# Mutating a minibinder against a DnaD domain-containing protein

The starting design is a 63-residue minibinder with three helices. Its target is a DnaD domain-containing protein from the Bacillus cereus group, and the sequence used here may be a single domain of that protein.

Target sequence: MEKQQKLIQQLNSVTPEQLLSELSGGATVPKGDLHIVTDMRDNYRLPNPVINVLIYYVMLRSDMILNPEYVKKIAGHWVRKKVTTVENALSLAKKEDELYKKWIHSKKKEENEPHTINTIDAIKGAIKSGLTDEQLGKYVRNLLAK

Starting binder sequence: SPADRLSARELFDLFRDFINNMPDPFGEIVKKQAEEEGLTEEDQIEETKDYNELGDKYSKDNQ

Co-folded model of the target and the binder:
């Protein structure tokens, strides 16, 4: 409870620009990241505290990278859900993370094999590299053991 | 208190902990929204499917 209160309090008190600056160690925030923030504020009309939660959620999924396509889709969805407070944003992010995990679990059951297309692309690249049949066999065995 | 202020990285770690491990005291907001829209859980998954695909694409390699 107190941890949730601290999370809410700080997310309400920081601007998205300040948040990004701190994550960059005080270095200049990339213009692409600032443009994403401006877009969420001006075009999606999201309040700064909600933008903060959205940034963190995208970074959770994208290994600390703000991907513009991903941000735009989430922002559009949160506008439709009328998300205007940190509390609502945090609760929605938590629910959507649960739905994502369920979707991923179902996807893995259906495929029975992870990332077959990526494996095929990697094999195609190895063939173009001029590997011998023996080298290619070792490469494919190692790739499938992951 | 100002002395208890988390850095942005520490605050992200708390956010991640909230998402993964903590109860949500505000969960009724989202539950009521879904009820008002007549959405089942399957409907909610379908609403988020296209950006879940992007999230999966942009996550670290699923290894």
């Amino acid at each position: 409870m107190e941890k949730q209160q601290k999370l809410i309090q700080q997310l309400n008190s920081v601007t998205p620009e300040q948040l990004l600056s701190e994550l960059s160690g005080g270095a200049t925030v990339p213009k692409g990241d600032l443009h994403i923030v401006t877009d969420m504020r001006d075009n999606y009309r999201l309040p700064n505290p909600v933008i903060n939660v959205l940034i963190y959620y995208v970074m959770l999924r994208s290994d600390m990278i703000l991907n513009p396509e991903y941000v735009k889709k989430i922002a559009g969805h949160w506008v439709r859900k009328k998300v205007t407070t940190v509390e609502n944003a945090l609760s929605l992010a938590k629910k959507e993370d649960e739905l994502y995990k369920k979707w991923i679990h179902s996807k893995k059951k259906e495929e029975n094999e992870p990332h077959t297309i990526n494996t095929i692309d990697a094999i195609k690249g190895a063939i173009k590299s001029g590997l011998t049949d023996e080298q290619l066999g070792k490469y494919v065995r190692n790739l499938l053991a992951k | 208190s100002p002395a208890d202020r988390l850095s942005a990285r520490e605050l992200f770690d708390l956010f991640r902990d909230f998402i993964n491990n903590m109860p949500d005291p505000f969960g009724e907001i989202v539950k009521k929204q879904a009820e008002e829209e007549g959405l089942t859980e399957e409907d909610q998954i379908e609403e988020t499917k296209d950006y879940n695909e992007l999230g999966d694409k942009y996550s670290k390699d699923n290894q």

Every structure and effect described here is computed, not measured, with each outcome resting on how a structure prediction model rates the interface.

The binder spreads across a mostly helical surface. Its first helix lays L11, F12, F15, F18 and I19 against a largely nonpolar patch that includes the target's L7, Y56, L60 and L90. The following loop passes the target's Q4, I8 and S91, and helix 2 reaches target residues K81, N88 and L92. Helix 3 runs along the target's Y70, H77, L99, Y100 and W103, forming salt bridges with nearby lysines. Each variant is made from the template, meaning the best design so far, and is compared with it.

1. F15M changes a helix 1 phenylalanine that rests against the target's Y56, Y57, L60 and L90. Predicted affinity stays about the same, and the starting design remains the template. The methionine keeps target residues Y56, Y57 and L90, gives up L60 and reaches L7 and V53. A flexible, fairly large nonpolar side chain seems able to fill this pocket about as well as an aromatic ring.

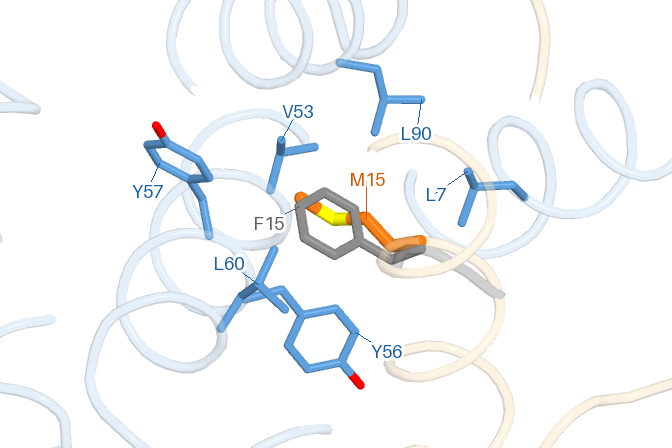
F15M with target residues L7, V53, Y56, Y57, L60 and L90, showing the old side chain in gray, the new one in orange and the target's residues in blue. Each close-up shows one of several predicted models, with close polar atoms joined by dashes; some don't hold up in repeat predictions, and the text doesn't count them.

2. N20Y replaces an asparagine at the end of helix 1 that hydrogen bonds to the target's K101. There is no real change in predicted affinity, so the mutation is set aside. The tyrosine loses that bond and lies against the target's L60 and D97, while binder E41 loses its salt bridge to target K95. The new packing may roughly offset the lost polar contacts.

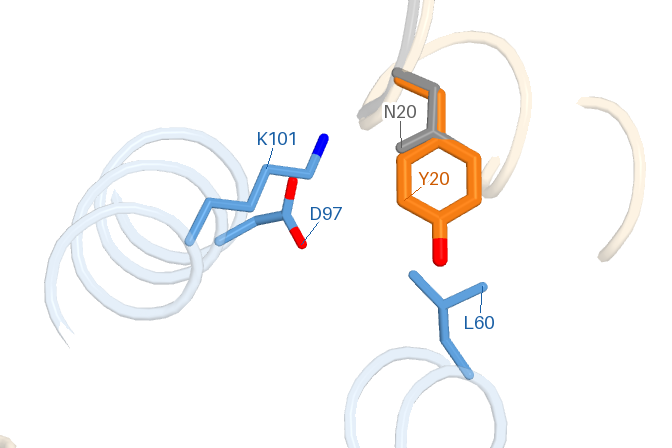
N20Y beside the target's L60, D97 and K101.

3. R5N alters the binder's opening loop, where the arginine forms a salt bridge with the target's E22. Predicted affinity holds steady, and the template keeps its arginine. The shorter, neutral asparagine has no salt bridge and sits against target Q10. Charge pairs on flexible loops often contribute little because water competes for both partners, which may be the case here.

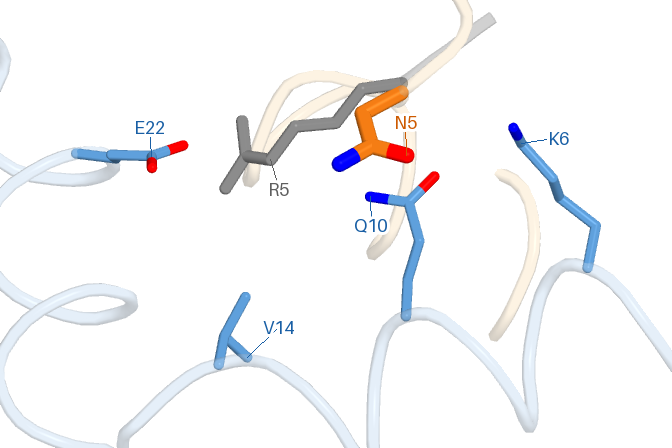
R5N with the target's K6, Q10, V14 and E22.

4. E53V puts a small, branched, nonpolar residue in place of a helix 3 glutamate that touches the target's W103. The variant is level with the template in predicted affinity and is not kept. Valine touches the same tryptophan and finds no new partner, suggesting that this contact does not depend on the negative charge.

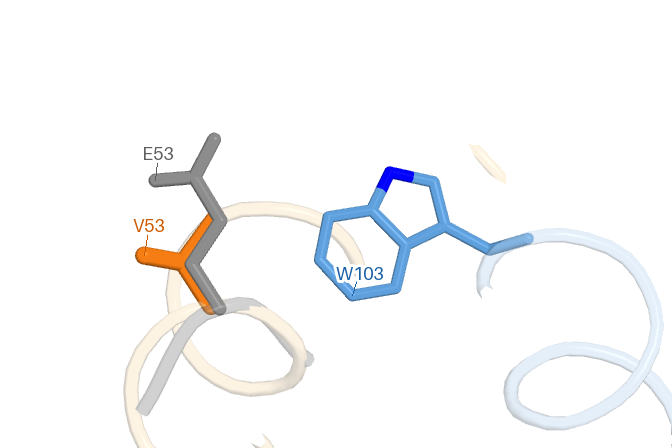
E53V next to the target's W103.

5. L11A trims a helix 1 leucine that nestles among the target's L7, Q10, L11 and Y56. Predicted affinity is essentially unchanged, and the leucine stays. Alanine reaches only target Y56. Meanwhile the target's L7 loses contact with binder F18 and gains it with binder F15. Some repacking by the neighbors may cushion the loss, and the leucine appears less necessary than its many contacts would suggest.

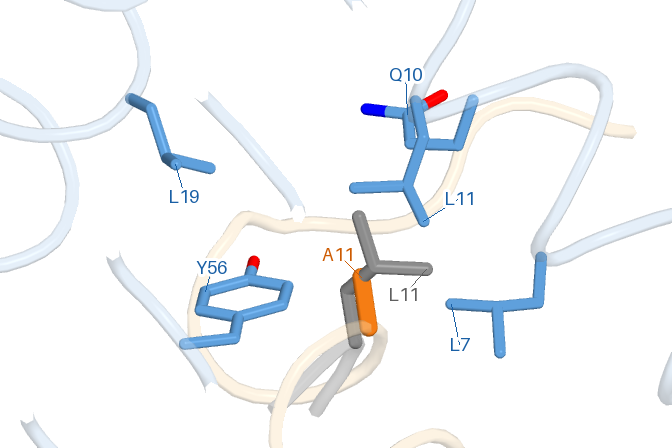
The binder's L11A among target residues L7, Q10, L11, L19 and Y56.

6. F12E brings a negative charge to helix 1, replacing a phenylalanine that lies against the target's Y56, M59, L60 and M64. Predicted affinity rises, and this variant becomes the template. The glutamate itself keeps only the contact with Y56, but nearby binder residues gain partners: R9 meets target L23, L14 meets target K6, and R16 hydrogen bonds to the backbone of target M59. A few contacts disappear, including that of binder L11 with target L7. Removing the bulky ring may let the helix settle differently, and an acid about one turn from both R9 and R16 could help organize those arginines. Either explanation is an inference, since the glutamate's own contacts do not account for the gain.

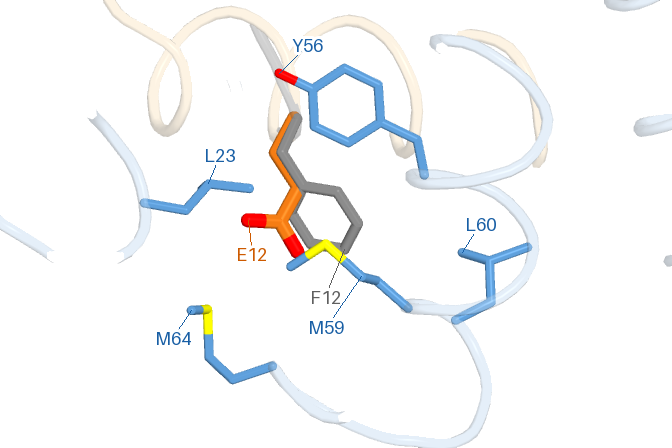
F12E with the target's L23, Y56, M59, L60 and M64.

7. L11F enlarges the helix 1 leucine, which in the new template touches the target's Q10, L11 and Y56. Predicted affinity falls, and the mutation is dropped. The phenylalanine keeps those partners and adds target L7, but binder A8 loses its backbone hydrogen bond to target E22 and its contact with target L19. Binder L6 also stops packing against target Q10. Since alanine is tolerated here, the likely problem is excess bulk that nudges the start of the helix out of place.

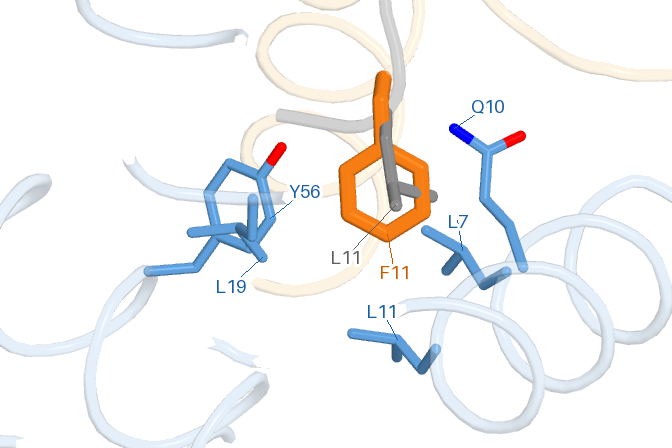
The binder's L11F with target residues L7, Q10, L11, L19 and Y56.

8. R5K exchanges one positive residue for another in the opening loop, where the arginine now only grazes the target's Q10 and Q18. Predicted affinity hardly moves, leaving the template as it is. Lysine makes similarly faint contact with target Q10, V14 and Q18. Together with the asparagine variant, this suggests that little depends on the side chain at position 5.

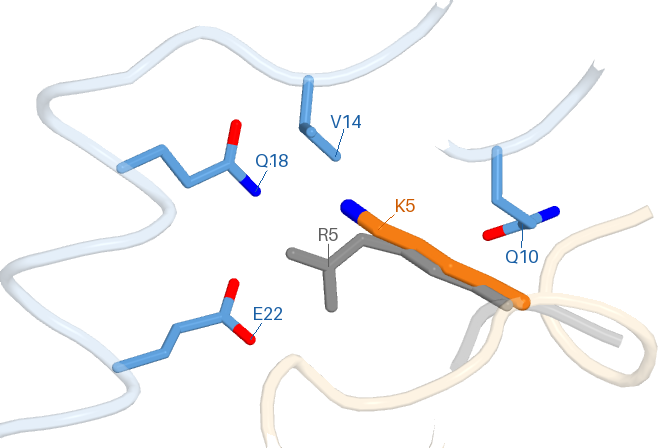
R5K near the target's Q10, V14, Q18 and E22.

9. L54Y places an aromatic ring on helix 3, where the leucine sits against the target's E69, Y70 and K73. The result is a fall in predicted affinity, so the leucine is retained. Tyrosine has the same partners, but binder Y58, a turn away, leaves target Y70 and meets target S62. In helix 1, F15 loses target L60 and R16 loses its hydrogen bond to target M59. The large, rigid ring may be hard to fit without disturbing other parts of the interface.

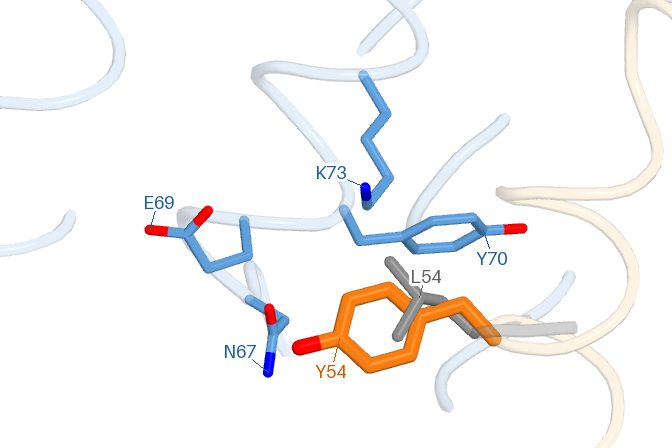
L54Y alongside the target's N67, E69, Y70 and K73.

10. R16Q shortens and neutralizes the helix 1 arginine that hydrogen bonds to the backbone of target M59 and leans on target L60. Predicted affinity is about what it was, and the variant is not carried forward. Glutamine loses the bond and only brushes L60. That hydrogen bond therefore looks dispensable, and although it appeared with F12E, it is unlikely to explain that gain by itself.

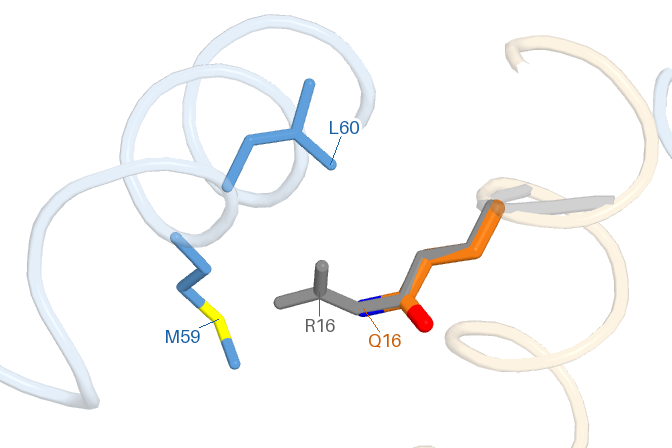
R16Q with the target's M59 and L60.

11. L54M swaps the leucine facing the target's E69, Y70 and K73 for an unbranched side chain. This leaves predicted affinity flat and the template unchanged. Methionine touches the same residues, and contacts elsewhere are undisturbed. Its similar size and greater flexibility probably let it fit a space that tyrosine strains.

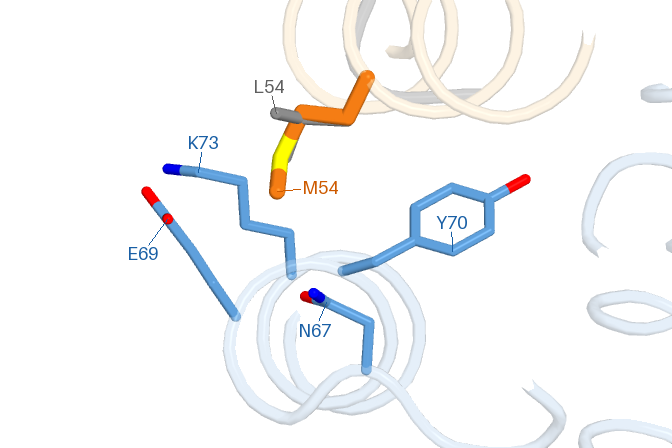
L54M alongside the target's N67, E69, Y70 and K73.

12. N52F replaces a small polar residue on helix 3 that touches the target's Y100 and W103. Predicted affinity rises, and the template now carries F12E/N52F. The phenylalanine keeps both aromatic partners and extends to target E96 and L99. Contacts also shift farther away, with binder L11 regaining target L7 and binder D4 regaining its backbone hydrogen bond to target K6. The likeliest reason for the gain is local: a tyrosine, a tryptophan and a leucine offer a broad nonpolar surface, which a phenyl ring covers better than a short amide.

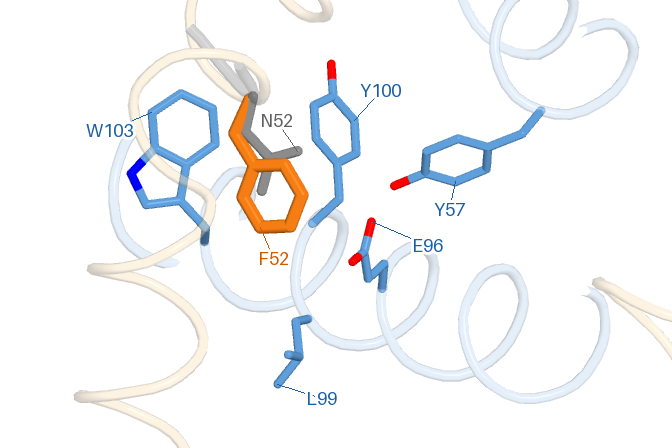
N52F among the target's Y57, E96, L99, Y100 and W103.

13. F26K changes the loop between helices 1 and 2, where the phenylalanine contacts the target's I8 and E87 and makes a backbone hydrogen bond to target S91. Predicted affinity drops, and the template keeps F26. Lysine stays against E87 without forming a salt bridge, and both the I8 contact and the hydrogen bond are gone. The ring probably anchors this loop on nonpolar surface, a role that a nearby opposite charge does not replace.

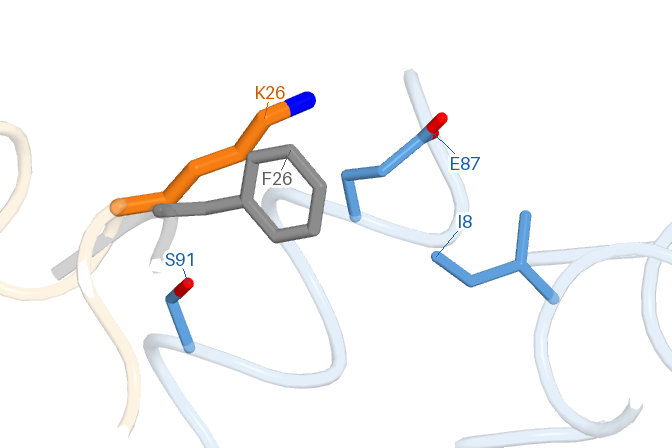
F26K with the target's I8, E87 and S91.

14. F18K puts lysine in place of a helix 1 phenylalanine that lies among the target's Q4, L7, L90 and K94, with a backbone hydrogen bond to K94. The variant has lower predicted affinity and is discarded. The new lysine hydrogen bonds to target Q4 and still touches L7, but it loses L90 and K94. Binder F26 also comes away from target I8. The ring appears to bridge the target's N-terminal helix and the helix bearing L90, and a positive charge near target K94 may add to the cost of removing it.

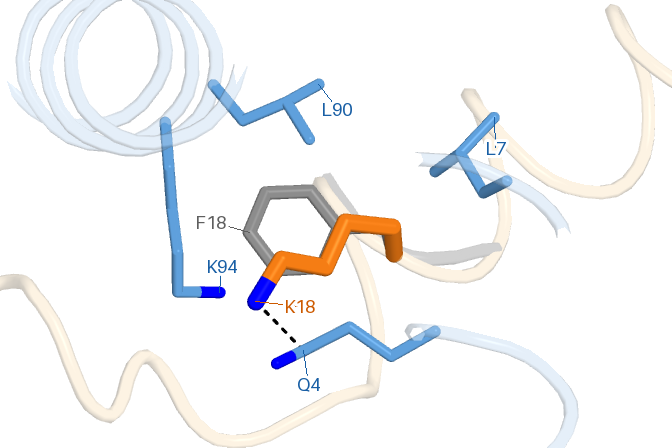
F18K among the target's Q4, L7, L90 and K94.

15. P23L replaces a loop proline whose backbone hydrogen bonds to the target's Q4. No clear shift in predicted affinity follows, and the proline stays. Leucine makes the same bond and adds no packing. Because the interaction runs through the main chain, the identity of the side chain probably matters little.

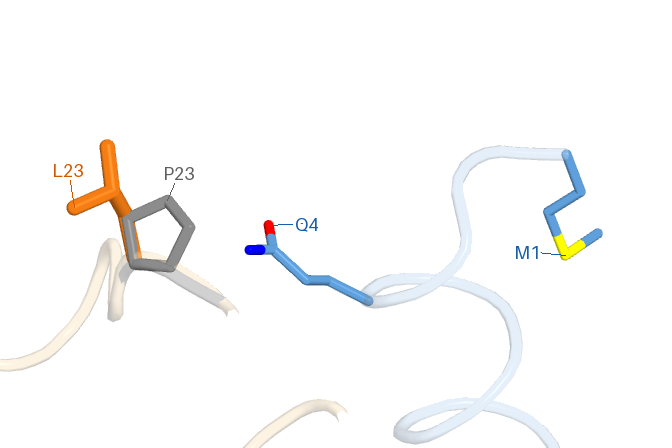
P23L beside the target's M1 and Q4.

16. F15D introduces a short acidic residue where the helix 1 phenylalanine meets the target's Y56, Y57, L60 and L90. Predicted affinity falls sharply, and the mutation is rejected. Aspartate retains only a glancing contact with L60. The binder's N-terminal region also rearranges, losing the backbone hydrogen bonds from D4 to target K6 and from A8 to target E22. Given that methionine is tolerated, this pocket seems to need nonpolar bulk. Aspartate is too short to fill it, and its charge is costly to remove from water.

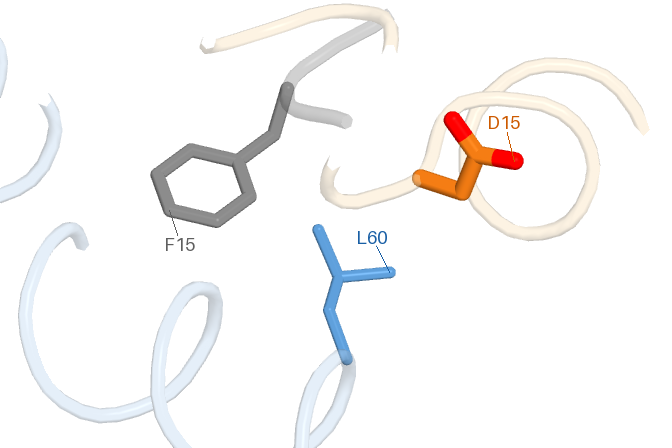
F15D with the target's L60, shown with the old binder laid onto the new pose.

17. E12D shortens the helix 1 glutamate, which touches the target's Y56, by one carbon. Predicted affinity is much the same, so glutamate remains in the template. Aspartate keeps the Y56 contact, and no other contacts change. Both acids seem to suit this position, though these variants cannot separate the value of the charge from that of losing the original ring.

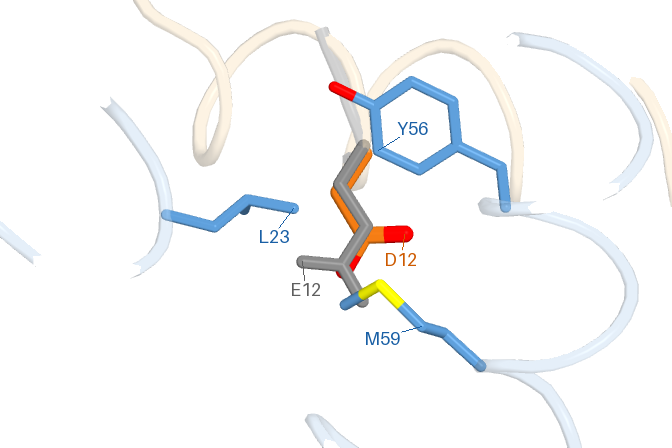
E12D with the target's L23, Y56 and M59.

18. S7D adds a negative charge just before helix 1, at a serine that lies on the edge of contact with the target's E22. Predicted affinity neither rises nor falls appreciably, and the serine is kept. Aspartate is just as loosely associated with E22, while binder L6 and A8 pick up packing against target Q10 and L19, respectively. The two acids are probably too weakly engaged for repulsion to matter.

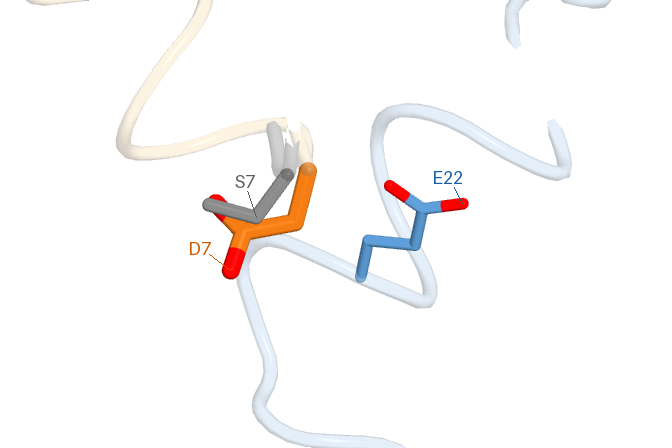
S7D near the target's E22.

19. R9I substitutes a branched nonpolar residue for a helix 1 arginine that stretches along the target's L23 and M64. The variant matches the template closely in predicted affinity and is not adopted. Isoleucine loses M64 and only skims L23, while binder L6 gains packing against target Q10. The arginine's contacts appear to be peripheral, and the shorter side chain makes little use of the nonpolar surface nearby.

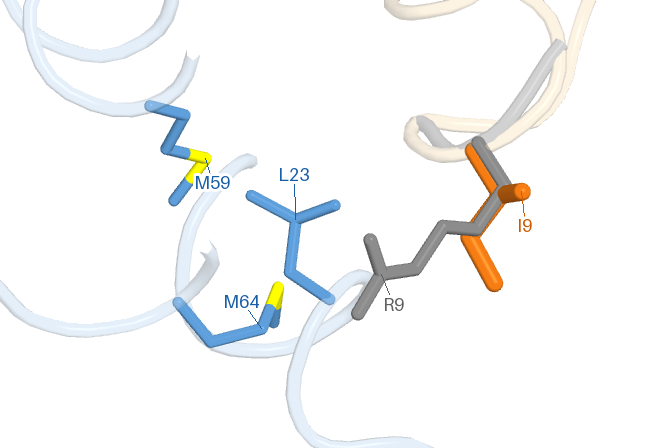
R9I with the target's L23, M59 and M64.

The best design overall is F12E/N52F. It has higher predicted affinity than the starting design, and its interface is modelled with confidence.

Final binder sequence: SPADRLSARELEDLFRDFINNMPDPFGEIVKKQAEEEGLTEEDQIEETKDYFELGDKYSKDNQ

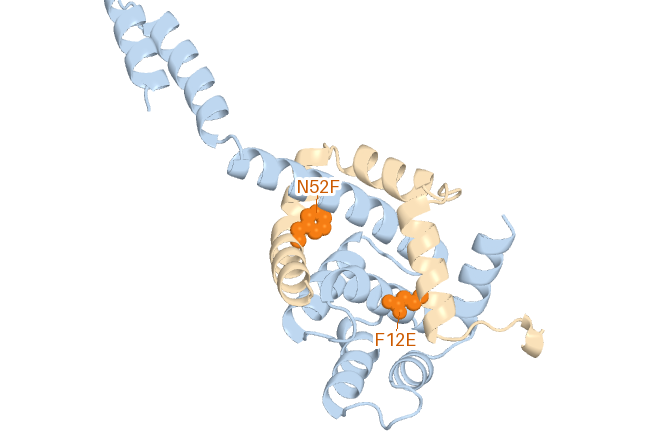
The whole final complex, with the target in pale blue, the binder in pale orange and the side chains of binder E12 and F52 as orange spheres.

For this target, the predictions favor a binder with substantial nonpolar side chains at a few anchoring positions. Binder position 15 needs to fill the pocket around the target's Y56, Y57 and L90, and either phenylalanine or methionine serves. Phenylalanine is favored over lysine at position 18, against target L7 and L90, and at position 26, against target I8. On helix 3, phenylalanine at position 52 suits the target's L99, Y100 and W103 better than asparagine does.

More bulk is not favored everywhere. Binder position 12 does better with glutamate than with phenylalanine, and aspartate is about as good. Position 11 accepts leucine or alanine, and position 54 accepts leucine or methionine. Positions 5, 7, 9, 16, 20, 23 and 53 each tolerate the substitutions tried, even where a salt bridge or hydrogen bond is lost. The changes to avoid, by these predictions, are charged replacements for the anchors at 15, 18 and 26, above all aspartate at 15, and aromatic rings at 11 and 54, where the extra size appears to displace neighboring contacts.